Biochemist: The target is NIF system FeS cluster assembly NifU N-terminal domain-containing protein, from unclassified Candidatus Rokubacteria.

Target sequence: MMREPDGVGEGEYPECMDLARVYLRVRRGRVVEARFQSYGCGPTIATSSAGTELITGAPLEELVELSSARVERAVGGLPEDRAHAAEVVSAAIRAAARDALGRMGRT

Starting binder: SPSDRYKIFAELVKVENGRRYYNFAVYDKEKKLIVSLDDVPMEPVFVSNEEFVDLMLSGKYKELVLKKQ

Structure prediction before any mutation:
Amino acid sequence: MMREPDGVGEGEYPECMDLARVYLRVRRGRVVEARFQSYGCGPTIATSSAGTELITGAPLEELVELSSARVERAVGGLPEDRAHAAEVVSAAIRAAARDALGRMGRT
Amino acid sequence: SPSDRYKIFAELVKVENGRRYYNFAVYDKEKKLIVSLDDVPMEPVFVSNEEFVDLMLSGKYKELVLKKQ
């Protein structure tokens, strides 16, 4: 986990009970550090790793609409029965980016 | 998922000299902890739970980092 994150988001896939939580540290509107906690299968774990690597350095406004397809490409593709991993991780990233933007507007 | 024998917890805990370090914990269907590793530089690139768990239990993760073919 990250101490005093600037944004936190979660994604889940209820049928498998797969979860991803993403933590963001933001400076000047850009992600300077991303971390994760994930519970699921190997593909979900690998996708969480690739997703947090993908978003490091990115502007927050690009992340609020980050697609699952973009995350799937970052992990190098997924088998069809594991495509949910990209949905879980991209949802967590979008939620974390929205949370970070919301916190910035509430100052 | 219902057919998966294990569930895996993972977290990225630090990046040091370009290397990513992770905590991992593996649970069985009854949510009992089977094995855990702390602060290991094992990149989670495997798609099979069984393959991942085998690397943890064997210690072979220390010898190599596997890439997707």
């Amino acid at each position: 986990m990250m101490r005093e994150p600037d944004g936190v988001g979660e994604g889940e896939y209820p049928e498998c009970m797969d979860l991803a939580r993403v933590y963001l540290r933001v400076r000047r509107g850009r992600v300077v550090e991303a971390r994760f906690q994930s519970y699921g299968c190997g593909p979900t774990i690998a996708t969480s790793s690739a997703g947090t690597e993908l978003i490091t350095g990115a502007p927050l406004e690009e992340l609020v609409e980050l697609s699952s397809a973009r995350v799937e490409r970052a992990v190098g593709g997924l088998p069809e029965d594991r495509a949910h991993a990209a949905e879980v991780v991209s949802a967590a990233i979008r939620a974390a980016a929205r949370d970070a933007l919301g916190r910035m507007g509430r100052t | 998922s219902p057919s998966d024998r294990y569930k895996i917890f993972a977290e990225l805990v630090k990046v040091e000299n370009g290397r990513r370090y992770y905590n991992f914990a593996v649970y069985d269907k009854e949510k009992k902890l089977i094995v855990s590793l702390d602060d290991v530089p094992m990149e989670p690139v495997f798609v099979s739970n069984e393959e991942f768990v085998d690397l943890m239990l064997s210690g072979k993760y220390k010898e190599l980092v596997l890439k997707k073919q």

Structural biologist: Every structure and every effect on binding here comes from computation rather than experiment.

Biochemist: The first round changes the binder's L to F at position 12 and N to H at 49. L12 pairs backbones with the target's F36, while N49 touches its C41 and hydrogen-bonds to G42. Is predicted binding lower or higher?

Structural biologist: Much higher, making this the incumbent. Both positions keep their contacts. F12 adds the target's R35, and H49 reaches its R82, which also forms a salt bridge with binder E50. Either substitution could be responsible.

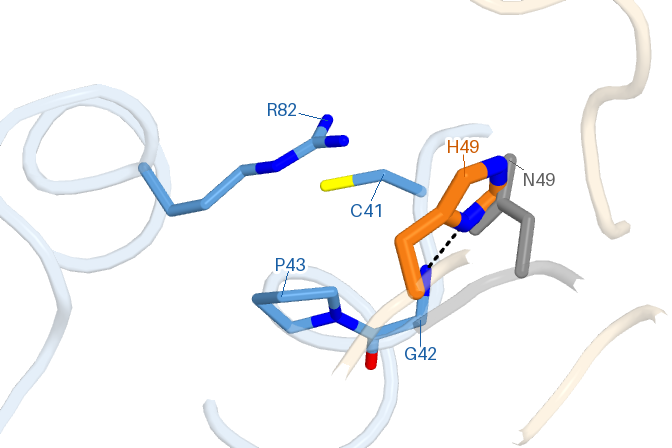
N to H at binder position 49 near the target's C41, G42 and R82, with the old side chain gray, the new one orange and target residues blue. Each close-up shows one of several predicted models, with close polar atoms joined by dashes; some don't hold up in repeat predictions, and the text doesn't count them.

Biochemist: Next come F back to L at 12, against the target's R35 and F36, and V to K at 45, a loop position without steady contact. I expect impaired recognition. True?

Structural biologist: Not true; predicted recognition improves, and both carry forward. L12 keeps the same partners, so the ring seems dispensable, while K45 only grazes the target's A46. The contacts don't clearly explain the gain.

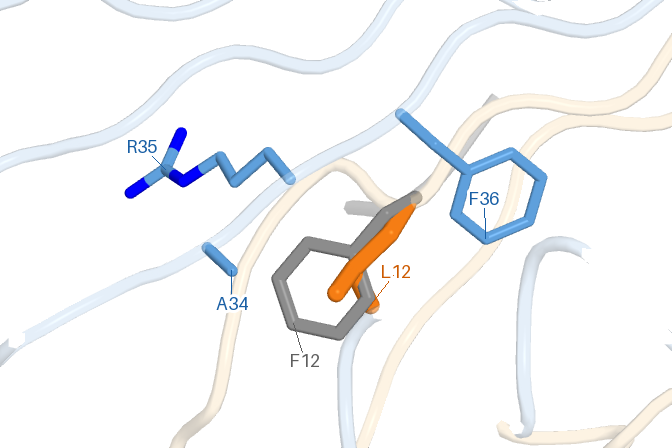
F to L at position 12, beside the target's R35 and F36.

Biochemist: Take P to K at 2, which has no lasting contact, and V to I at 13, whose backbone bonds to the target's R35. Is the modelled binder stronger or weaker?

Structural biologist: Neither, about on par, so the incumbent stays. K2 finds no partner and I13 merely brushes R35, suggesting that neither side chain contributes much.

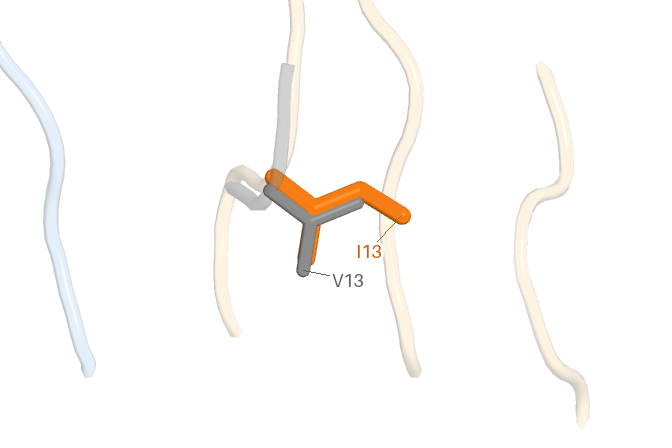
V to I at position 13, with no target residue close enough to draw.

Biochemist: Binder A10 pairs backbones with the target's S38 and rests against its F36 and I45. Does A to L at position 10 improve the prediction?

Structural biologist: It appears not; binding worsens sharply. L10 keeps those partners, but binder V47 loses the target's L78, and binder F52 loses its G42. The space probably suits a small residue, with leucine pushing the surfaces apart.

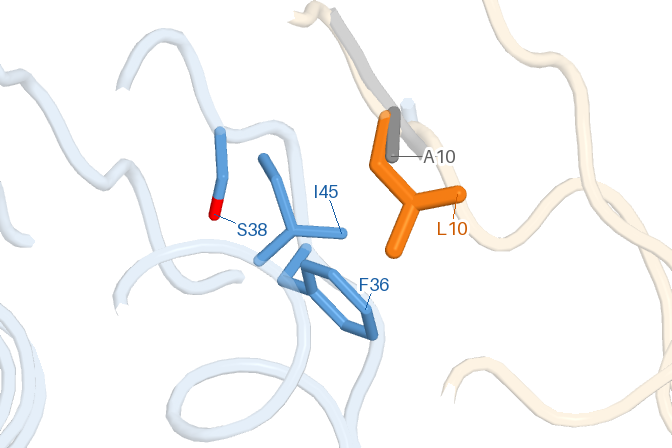
A to L at position 10, among the target's F36, S38 and I45.

Biochemist: Now I to R at 8 and V to M at 13. I8 pairs with the target's G40 and touches its I45; V13 bonds to its R35. Lower or higher computed binding?

Structural biologist: Far lower. Those contacts survive, but hydrogen bonds from binder K7 to target M17 and binder H49 to target G42 disappear. A charge beside hydrophobic I45 may be costly, though arginine isn't tested alone.

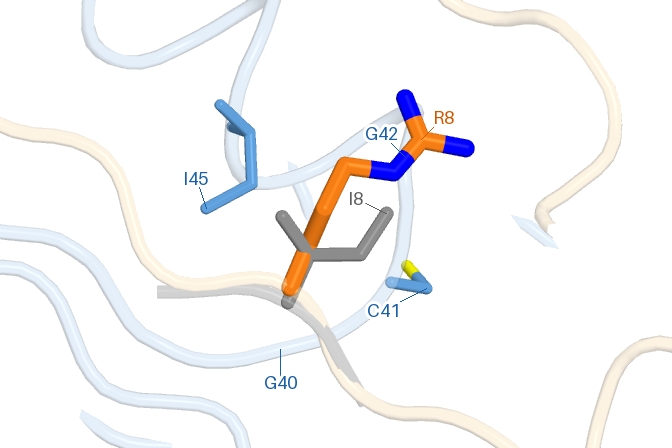
I to R at position 8, near the target's G40 and I45.

Biochemist: F52, in the binder's helix, lies against the target's G42 and I45. Suppose I say F to Y at position 52 impairs recognition. True?

Structural biologist: True, in the prediction. Y52 keeps G42 but loses I45. The added hydroxyl may fit poorly against this nonpolar patch.

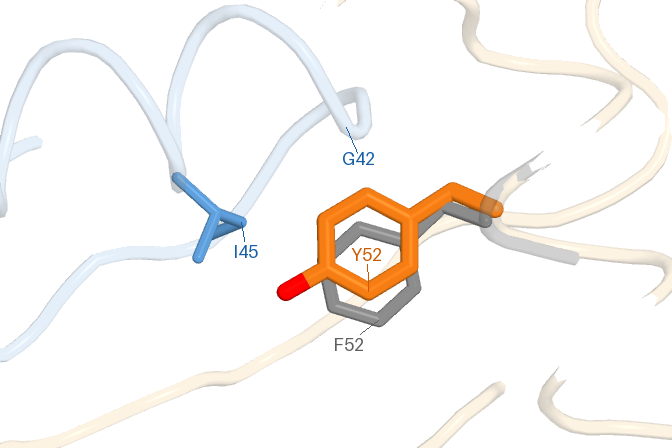
F to Y at position 52, by the target's G42 and I45.

Biochemist: What about R to I at 20 with F to L at 24? R20 hydrogen-bonds to the target's S49 and T52, and F24 skims its I45. Stronger or weaker than the incumbent?

Structural biologist: Much weaker, as modelled. I20 only grazes the target's S49 and E53, and its side chain cannot hydrogen-bond. L24 still skims I45, but binder P44, V47 and F52 all lose contacts. Lost polar bonds and disturbed binder packing could both contribute.

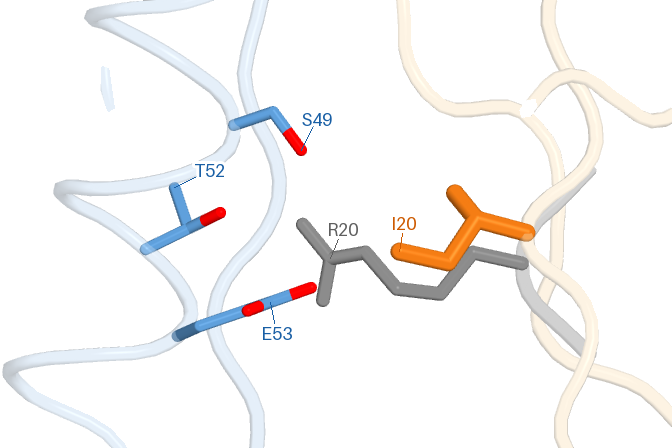
R to I at position 20, facing the target's S49, T52 and E53.

Biochemist: Then K to Q at 7, with V to M at 13. K7 bonds to the target's C16 and M17 backbones, salt-bridges D18 and lies against Y39 and G40; V13 bonds to its R35. Is the binder improved?

Structural biologist: It appears not; predicted binding worsens. M13 keeps its bond, but Q7 loses M17 and the salt bridge. Removing a positive charge beside D18 is a plausible cause, although methionine may share the blame.

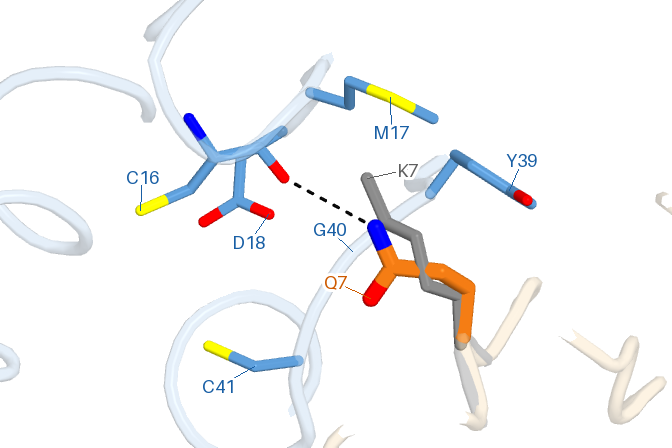
K to Q at position 7, near the target's C16, M17, D18 and Y39.

Biochemist: Consider A to S at 10, against the target's F36 and I45, and L to V at 12, against its R35 and F36. Is predicted binding lower or higher?

Structural biologist: Lower. Both keep their strand pairing, and V12 adds a backbone bond to the target's M1, but S10 loses F36. Serine may be too polar here, or valine too short; this round can't separate them.

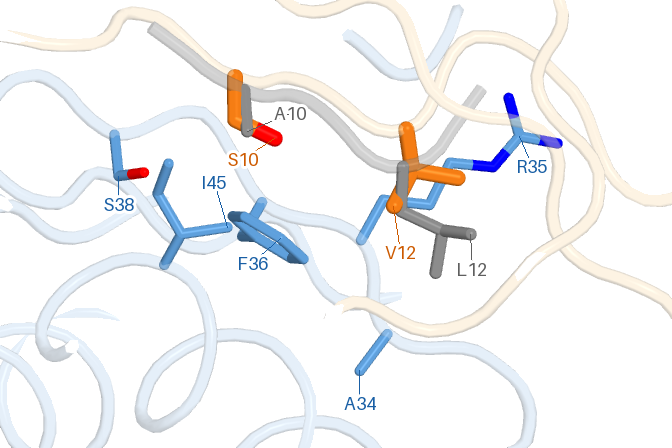
A to S at 10 and L to V at 12, along the target's R35, F36, S38 and I45.

Biochemist: Binder F46 makes only glancing contact with the target's G42, P43 and A46. Would F to L at position 46 impair recognition?

Structural biologist: Yes, severely, according to the prediction. Yet L46 settles against the target's P43, A46, V75 and L78, while binder V47 loses L78. More contact need not mean a better fit; perhaps the ring holds the binder's loop in shape.

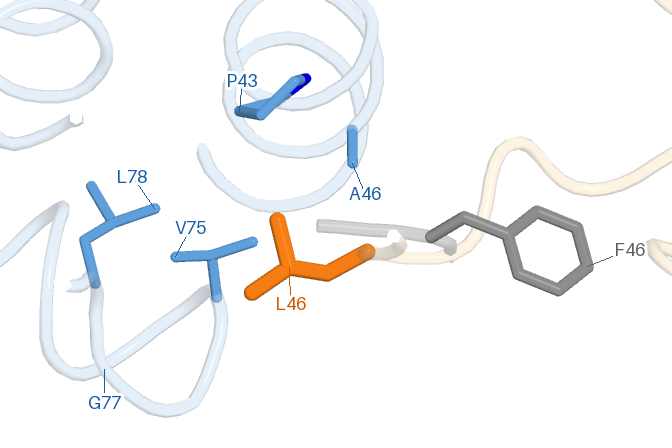
F to L at position 46, near the target's P43, A46, V75 and L78.

Biochemist: Next are Y to R at 22 and V to R at 47. Y22 touches the target's F36 and bonds to its S49; V47 rests on its L78. A stronger or weaker binder?

Structural biologist: Weaker, as computed. R22 keeps S49 and salt-bridges the target's E53 but gives up F36, and R47 only brushes its P79. Binder R20 also loses its hydrogen bonds. The new salt bridge apparently cannot repay these losses.

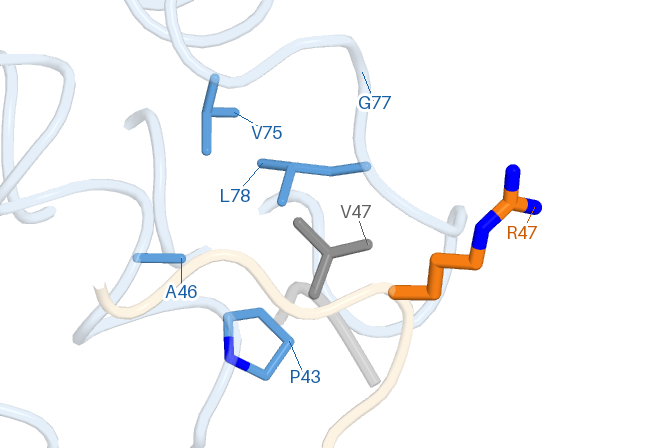
V to R at position 47, near the target's V75, G77 and L78.

Biochemist: Binder E43 sits in a loop close to the target's E53. Is the binder improved by E to G at position 43?

Structural biologist: It appears so; predicted binding rises, and this becomes the incumbent. G43 has no steady contact, but binder R20 now salt-bridges E53, and binder P44 gains the target's A46. Relieving repulsion between two acids likely helps, even though binder F52 loses its contacts.

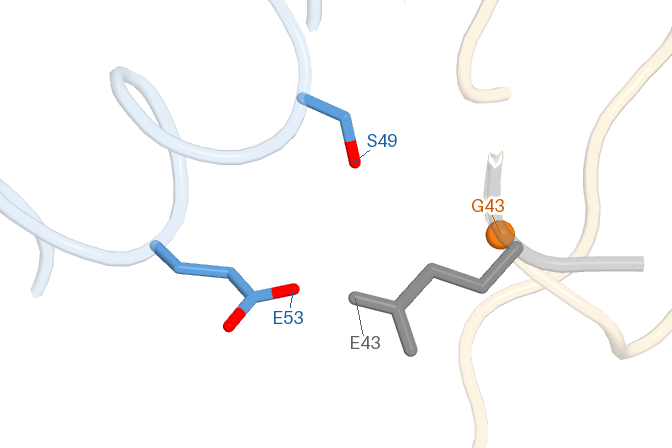
E to G at position 43, near the target's S49 and E53.

Biochemist: Now D to V at 4, which salt-bridges the target's R82, and L to I at 12, against its R35 and F36. Lower or higher modelled binding?

Structural biologist: Lower. I12 retains its partners, but V4 has none, and binder H49 and E50 also let go of R82. Losing that cluster may explain the drop, though isoleucine's branching could matter too.

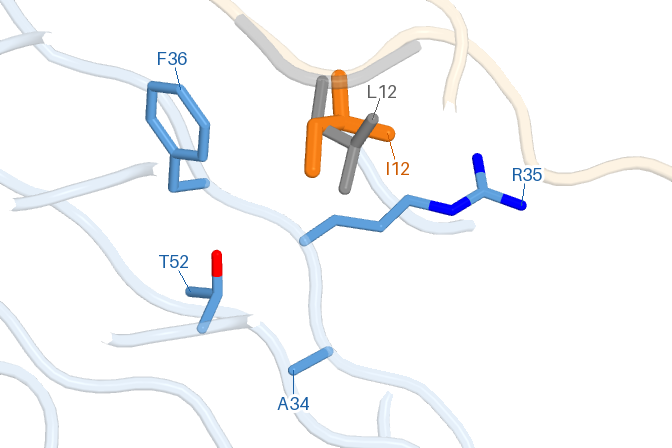
L to I at position 12, beside the target's R35 and F36.

Biochemist: V13 bonds through its backbone to the target's R35. My claim is that V to P at position 13 impairs recognition. True?

Structural biologist: True, predicted recognition suffers. P13 keeps the bond and touches the target's M1, but binder E11 loses its bond to M1, and binder D4 its salt bridge to target R82. Proline may distort the pairing strand.

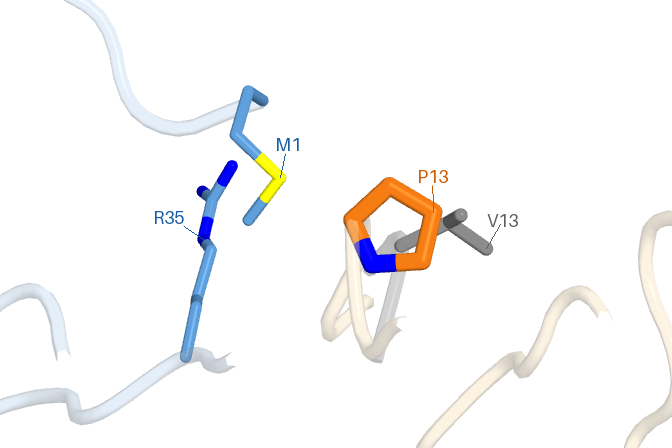
V to P at position 13, by the target's M1 and R35.

Biochemist: Take R to K at 20 and F to M at 46. R20 engages the target's S49, T52 and E53, while F46 grazes its G42 and A46. Stronger or weaker than the incumbent?

Structural biologist: Far weaker, by prediction. K20 keeps the salt bridge but neither hydrogen bond, so charge alone may not replace arginine's branched tip. M46 has no steady contact, and binder V47 loses the target's L78 and P79. Either substitution could account for the fall.

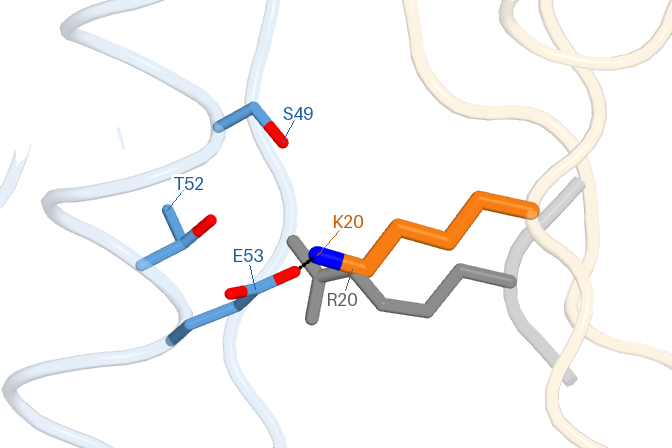
R to K at position 20, facing the target's S49, T52 and E53.

Biochemist: And Y to F at 21, which lacks a steady contact, with H to N at 49, which meets the target's C41, G42 and R82? Is the binder improved?

Structural biologist: It appears not; predicted binding drops steeply. F21 stays out of contact. N49 keeps C41 and G42 but loses R82, as does binder E50. This mirrors the first round and points toward histidine, although neither round isolates it.

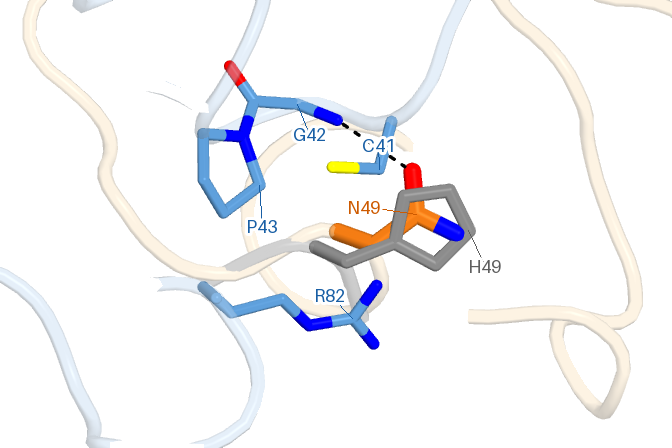
H to N at position 49, near the target's C41, G42 and R82.

Biochemist: Which design is best overall?

Structural biologist: The incumbent with E to G at 43, V to K at 45 and N to H at 49. It has a confidently modelled interface and is predicted to bind far better than the start.

Final binder: SPSDRYKIFAELVKVENGRRYYNFAVYDKEKKLIVSLDDVPMGPKFVSHEEFVDLMLSGKYKELVLKKQ

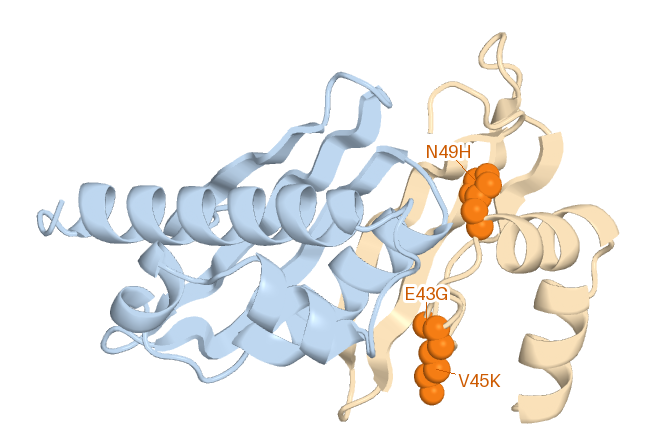
The final complex, with the target pale blue, the binder pale orange and side chains that differ from the start as orange spheres.

Biochemist: So what does this target want from a binder?

Structural biologist: The predictions favor a strand that pairs binder positions 8, 10 and 12 with the target's G40, S38 and F36. Its side chains are best left nonpolar, with isoleucine at 8, a small alanine at 10 and leucine at 12.

Around that strand, they favor lysine at 7 for the target's D18, arginine at 20 for its S49, T52 and E53, and tyrosine at 22 for its F36 and S49. Valine at 47 covers the target's L78 and P79, while histidine at 49 and acids at 4 and 50 gather around its R82. Many of these preferences rest on paired substitutions and remain tentative.

The single substitutions give the clearest advice: keep phenylalanine at binder positions 46 and 52, and avoid bulk at 10, proline at 13 and an acid at 43 facing the target's E53.